The target is a bacterial endonuclease, an enzyme that cuts within nucleic acid chains, and the sequence shown may be just one of its domains. The site combines the edge of a sheet with a neighbouring helix, and the binder is a nanobody.

Target sequence: MIHVYAIKSLNRNYIYVGMTDELERRLDQHQNGYEKTTRPYRPFKLIYTELHQGRKSARAQEKYLKSAAGFNYDCRIQ

Starting nanobody: QVQLVESGGGLVQVGGSLRLSCVVSGSVEDILAMGWYRQAPGKRREMVADILFNGRLIYAGSVKGRFTISRDNAKKTSYLQMNNVKPEDTGVYYCRLVAQKSYWGQGTQVTVSS

Folding the sequences together gives this model.
């Protein structure tokens, strides 16, 4: 079982999307600064999670959400 | 309780136009995407159009240039403008909201007649 997840910075306009088979440990890594890419944007909240039975479907969902992830989110671009 | 209610479906002639609406009721935080999916009889549900949280628009290749997705944040409503419709656009159209989980509407039937 693979988790697809998204975390949002509490202080910055930044969302990170990932996948993992050990969600709790992976979230701890992000919060504790072990992930270099997300370290500057701590702390985070979990805003999305979905279980997938296989890596192929999890990867497809991760790629879909990553196409919009990152900082500089602007909900006014409607 | 989060609910999605679609409207605007019905019978439309080939080459015609139809506008679908999806109203979101209830409290939802940290919306990641809003979009439209469709399912034809005997086929899998497929993405038609999405608005991602960064404002990026994504369209299925089969509808690009003919369909337009938009939203009104004040009314918590998503729209799908369907122009120049074709018989292969026939199906049940579902609104999707991606937040803590995926939320789905009950669907609205679109039937394209020749």

Numbering is sequential along each chain and follows no antibody scheme. All structures and binding effects here are model predictions, so experiments might show something different.

At the start, the binder's CDR1 loop meets the target's sheet around I47 and Y48, as does V98 of CDR3. In CDR2, D50 hydrogen-bonds to the target's Y64, while L52, F53 and N54 lie against its A68. Each round edits the incumbent, the best design so far.

## Round 1: position 56

The binder's R56, in CDR2, only grazes the target's S67. What does R to Y at position 56 do?

The variant is expected to bind about as well as the incumbent, and the edit is not kept. Y56 rests against S67, and the binder's S102 gains a hydrogen bond to the target's E50, but these contacts bring no net predicted benefit.

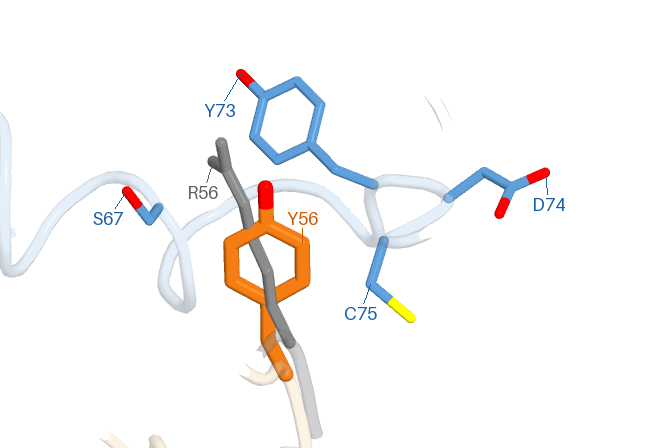
R to Y at position 56 near the target's S67 and Y73, with the old side chain gray, the new one orange and target residues blue. Each close-up shows one of several predicted models, with close polar atoms joined by dashes; a bond that most other predictions lack is treated as absent in the text.

## Round 2: positions 30 and 32

In the binder's CDR1, D30 forms salt bridges with the target's K8 and K45 and touches I47, while L32 touches Y48. What follows from D to F at position 30 together with L to F at position 32?

A stronger binder is expected, and it becomes the incumbent. F30 lies against the target's I15 and I47, and F32 reaches A6, I15, I47, Y48, L65 and A68. The pose shifts: the binder's A33 meets Y64, N54 bonds to the S67 backbone and K101 meets E50, while F53 loses its packing with I15, A68 and A69. Burying greasy surface between sheet and helix probably outweighs the lost salt bridges, though neither edit can be credited alone.

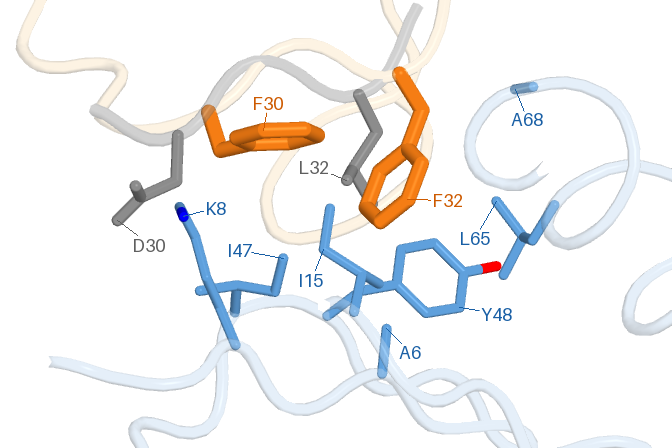
D to F at position 30 and L to F at position 32, with the target's A6, K8, I15, I47, Y48, L65 and A68.

## Round 3: positions 30 and 101

The binder's F30 covers the target's I15 and I47, and its K101, in CDR3, lies along E50. How do F to D at position 30 and K to R at position 101 fare together?

This variant is expected to be a far weaker binder and is dropped. It cannot be placed reliably on the target. Putting a charge back against nonpolar residues is a plausible cause, but the arginine may contribute too.

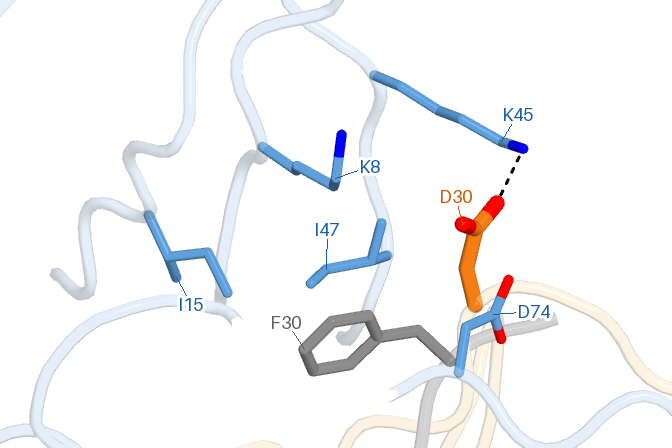
F to D at position 30, with the target's K8, I15, K45 and I47.

## Round 4: position 53

In the incumbent, F53 of CDR2 makes only light contact with the target's A68 and N72. What comes of F to W at position 53?

The incumbent stays, since the variant is expected to be a weaker binder. W53 hydrogen-bonds to the A68 backbone, but the binder loses the bond from N54 to S67 and the contact from K101 to E50. The larger ring may gain its bond at the cost of unsettling the rest of the interface.

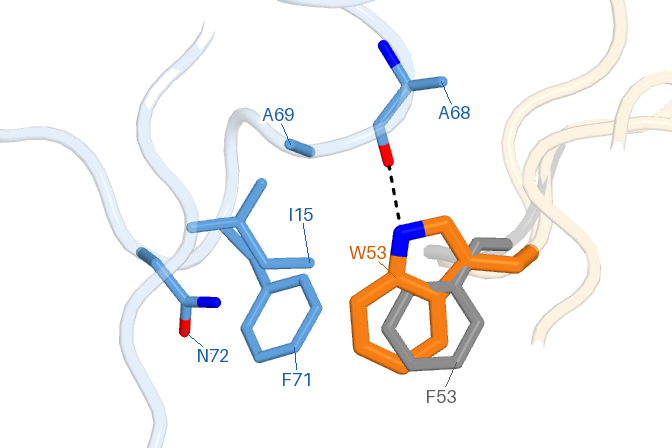
F to W at position 53, with the target's A68, A69, F71 and N72.

## Round 5: position 56

In the current pose, the binder's R56 has no lasting contact with the target. What does R to Y at position 56 do in this setting?

Here a weaker binder is expected, so arginine remains. Y56 finds no steady partner either, although the binder's L52 gains contact with the target's S67. The contacts do not explain the decline, but the comparison with round 1 shows that an edit's predicted effect can depend on its background.

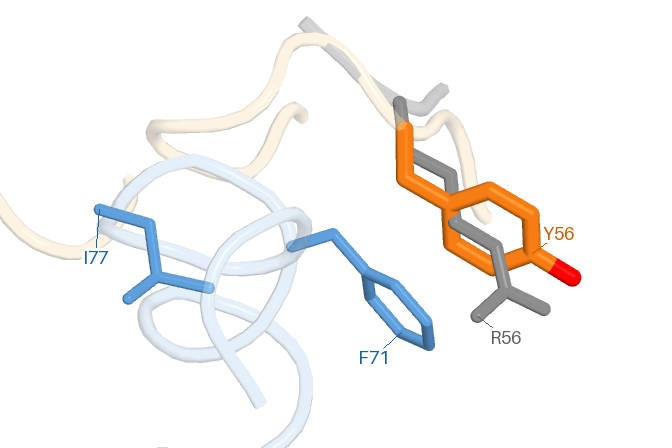
R to Y at position 56, with the target's F71 and I77.

## Round 6: position 100

The backbone of the binder's Q100, in CDR3, hydrogen-bonds to the backbone of the target's T49. What happens with Q to V at position 100?

The result is expected to be a much weaker binder, and it is set aside. No dependable binding pose emerges. Valine could in principle make the same backbone bond, so the side chain may matter indirectly, perhaps through the shape of the loop.

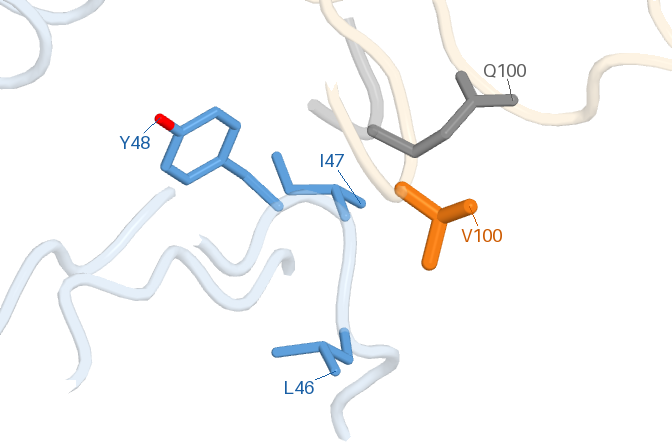
Q to V at position 100, with the target's L46, I47 and Y48.

## Round 7: position 58

The binder's I58, in CDR2, makes no persistent target contact. How does I to T at position 58 turn out?

The variant is expected to be a stronger binder and takes over as the incumbent. T58 has no steady contact either, so the interface offers no explanation. A smaller, more polar side chain may simply suit this part of the nanobody.

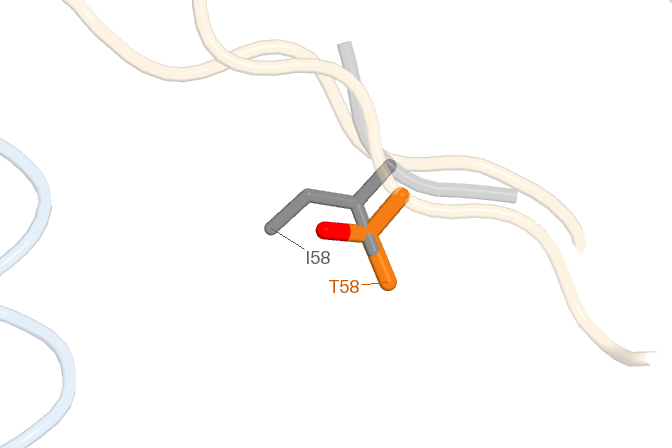
I to T at position 58, with no target residue close enough to be drawn.

## Round 8: position 99

In CDR3, the binder's A99 brushes the target's I47 and Y48. What is the effect of A to S at position 99?

It is expected to give a weaker binder, and alanine stays. S99 brushes the same residues, so the contacts reveal little. The added hydroxyl may be poorly accommodated so near a largely nonpolar surface.

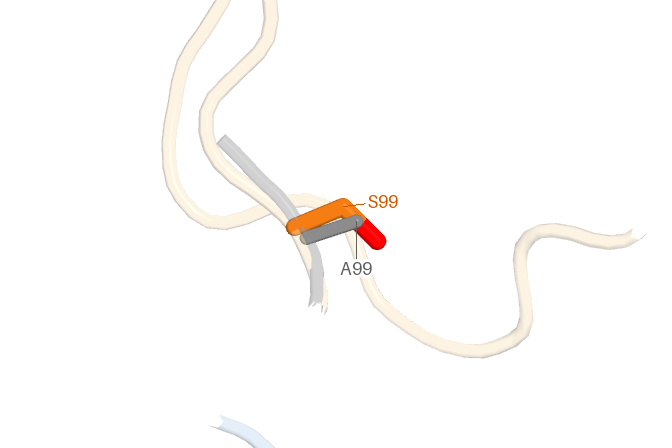
A to S at position 99, with no target residue near enough to be drawn.

## Round 9: position 32

The binder's F32 sits among the target's A6, I15, I47, Y48, L65, A68 and A69. Where does F to I at position 32 lead?

A far weaker binder is expected, and the incumbent holds. I32 retains only I47 and Y48, and the binder also loses the contact from A33 to Y64 and the bond from N54 to S67. Being hydrophobic is apparently not enough, as the shorter, branched side chain fails to span the pocket from sheet to helix.

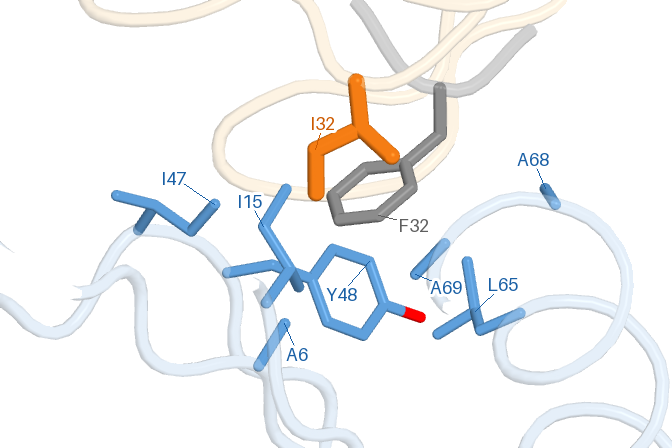
F to I at position 32, with the target's A6, I15, I47, Y48, L65, A68 and A69.

## Round 10: position 32

The binder's F32 still occupies that pocket between the target's sheet and helix. What about F to N at position 32?

This design is expected to be a much weaker binder and is discarded. Its placement on the target is uncertain. A small polar amide would probably leave the pocket underfilled while giving up its own bonds to water.

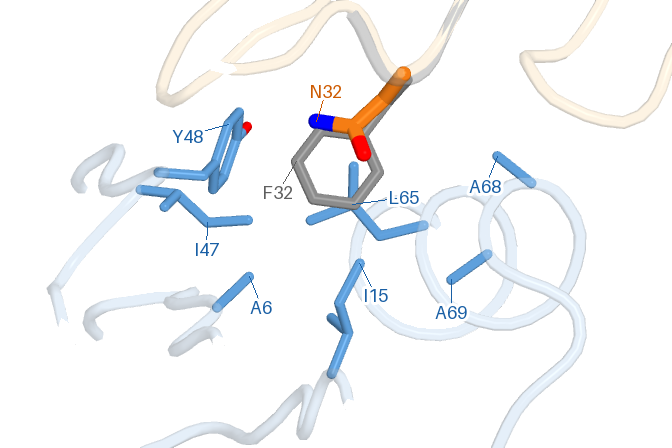
F to N at position 32, laid onto the incumbent's pose, with target residues including I15, I47, Y48 and L65.

## Round 11: position 32

Among the target residues around the binder's F32 are the aliphatic I15, I47 and L65. How does F to K at position 32 compare?

Lysine is expected to make a far weaker binder, so phenylalanine is retained. The variant settles into no trustworthy pose. Lysine has length but no broad ring, and its charge would likely be buried without an acidic partner.

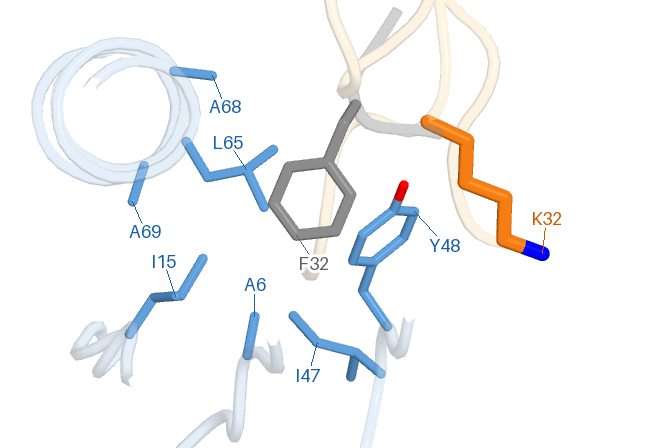
F to K at position 32, with target residues including A6, I15, I47, L65 and A68.

## Round 12: positions 100 and 101

The binder's Q100 pairs its backbone with the target's T49, and K101 lies along E50. What results from Q to V at position 100 with K to H at position 101?

The pair is expected to yield a much weaker binder, and neither edit is kept. No reliable complex is predicted. Valine alone did similar damage in round 6, so all that can be said of histidine is that it does not rescue the design.

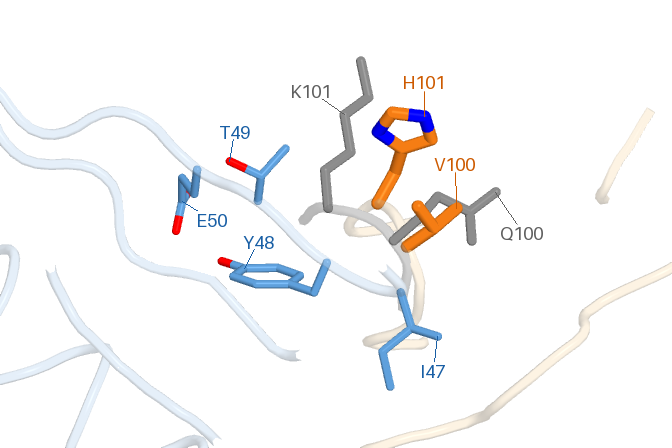
Q to V at position 100 and K to H at position 101, with the target's I47, Y48, T49 and E50.

## Round 13: positions 30 and 101

The binder's F30 rests on the target's I15 and I47, and K101 on E50. What do F to D at position 30 and K to G at position 101 do?

The incumbent remains, because this variant is expected to be a far weaker binder. Its position on the target is unresolved. The aspartate shared with round 3 is a natural suspect, but both rounds also remove K101, so the cause cannot be isolated.

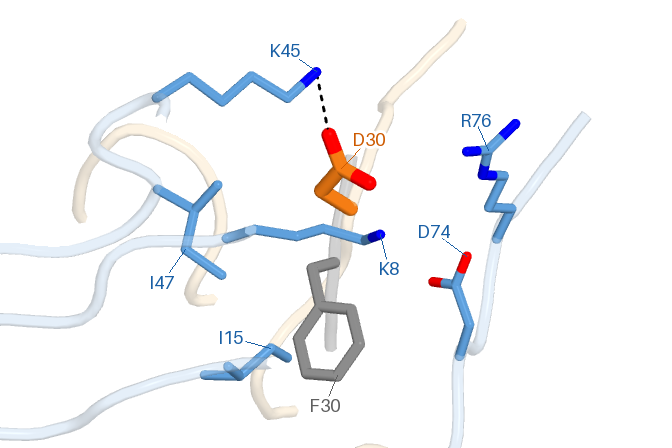
F to D at position 30, with the target's K8, I15, K45, I47 and R76.

## Round 14: position 100

The binder's Q100 holds the target's T49 through a main-chain hydrogen bond. How does Q to L at position 100 fare?

A much weaker binder is expected, and glutamine stays. The variant cannot be positioned with confidence. Since leucine and valine differ in shape yet fare alike, the loss of glutamine's polar side chain may be the common problem, though the backbone contact does not show why.

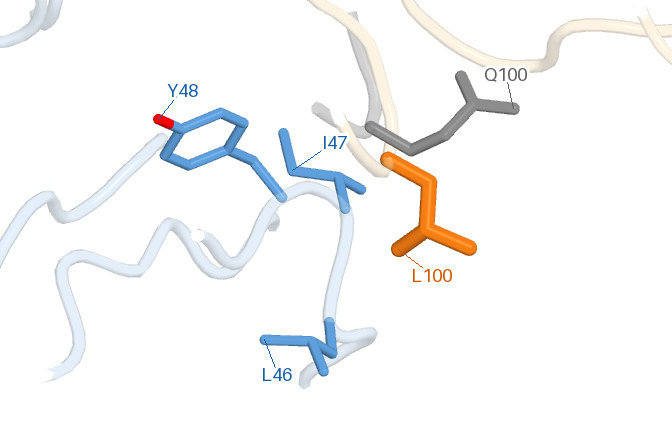
Q to L at position 100, with the target's L46, I47 and Y48.

## Round 15: position 30

The ring of the binder's F30 lies against the target's I15 and I47. What changes with F to Y at position 30?

The variant is expected to be a weaker binder and is not carried forward. Y30 keeps those contacts and adds C75, but the binder's F32 loses touch with A6. The extra hydroxyl may nudge CDR1 so that F32 sits less deeply in its pocket.

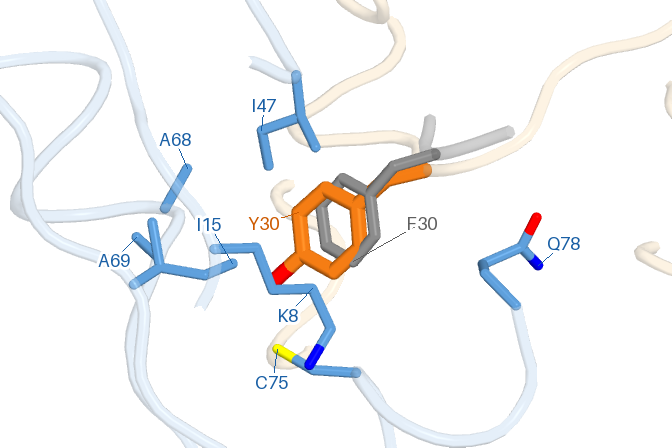
F to Y at position 30, with the target's K8, I15, I47 and C75.

## Round 16: position 99

The binder's A99 lies just within reach of the target's I47 and Y48. What follows from A to P at position 99?

Proline is expected to produce a far weaker binder, leaving the incumbent in place. No convincing pose is found. Proline restricts the backbone, which could distort CDR3 right beside the bond between Q100 and the target's T49.

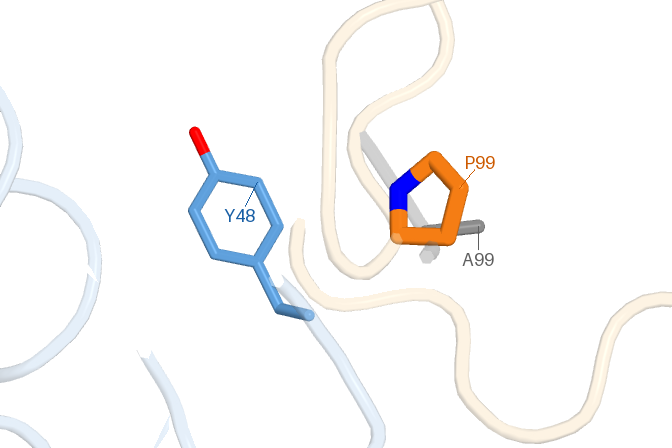
A to P at position 99, laid onto the incumbent's pose, with the target's Y48.

## Round 17: position 102

In CDR3, the binder's S102 hydrogen-bonds to the target's E50 through both backbone and side chain. What does S to T at position 102 bring?

This variant is expected to be a stronger binder and becomes the incumbent. T102 preserves those bonds, while the binder's V98 loses a contact with the target's Y64, so the contacts do not account for the gain. Threonine keeps the hydroxyl, and its branching may steady an extended backbone.

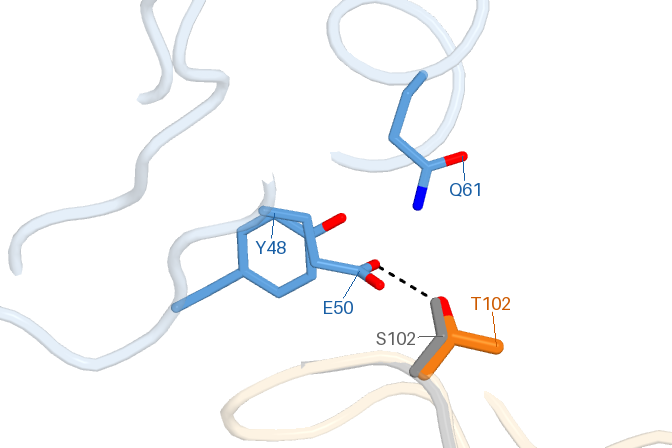
S to T at position 102, with the target's Y48, E50 and Q61.

## The overall best design

The best design carries D to F at position 30, L to F at position 32, I to T at position 58 and S to T at position 102. It is expected to be a far stronger binder than the starting nanobody, and its interface is predicted with confidence.

Final nanobody: QVQLVESGGGLVQVGGSLRLSCVVSGSVEFIFAMGWYRQAPGKRREMVADILFNGRLTYAGSVKGRFTISRDNAKKTSYLQMNNVKPEDTGVYYCRLVAQKTYWGQGTQVTVSS

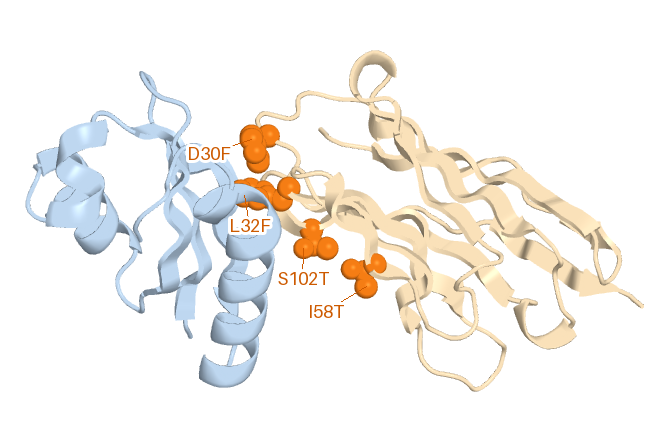
The whole final complex, with the target pale blue, the binder pale orange and the side chains that differ from the start as orange spheres.

## What this target wants

The predictions favor a hydrophobic anchor in CDR1. The binder's F32 fills the space between the target's sheet and helix, where isoleucine, asparagine and lysine all do far worse. F30 covers the target's I15 and I47 and is preferred to tyrosine, while the binder's E29 forms a salt bridge with K45.

Along the target's helix, the favored design sets A33, D50 and L52 against Y64, with D50 supplying a hydrogen bond, and N54 bonds to the backbone of S67 and A68. The binder's F53, which meets Y73, is preferred to tryptophan. Away from the contacts, threonine is favored over isoleucine at position 58, and tyrosine offers nothing at position 56.

In CDR3, the predictions favor a chain that follows the target's strand, with V98 against Y48, Q100 bonded to the T49 backbone, and K101 and the hydroxyl-bearing T102 at E50. K101 is never edited alone, so its own importance remains open. They argue against serine or proline at position 99, valine or leucine at position 100, and any edit that buys a new contact by loosening the anchor at position 32.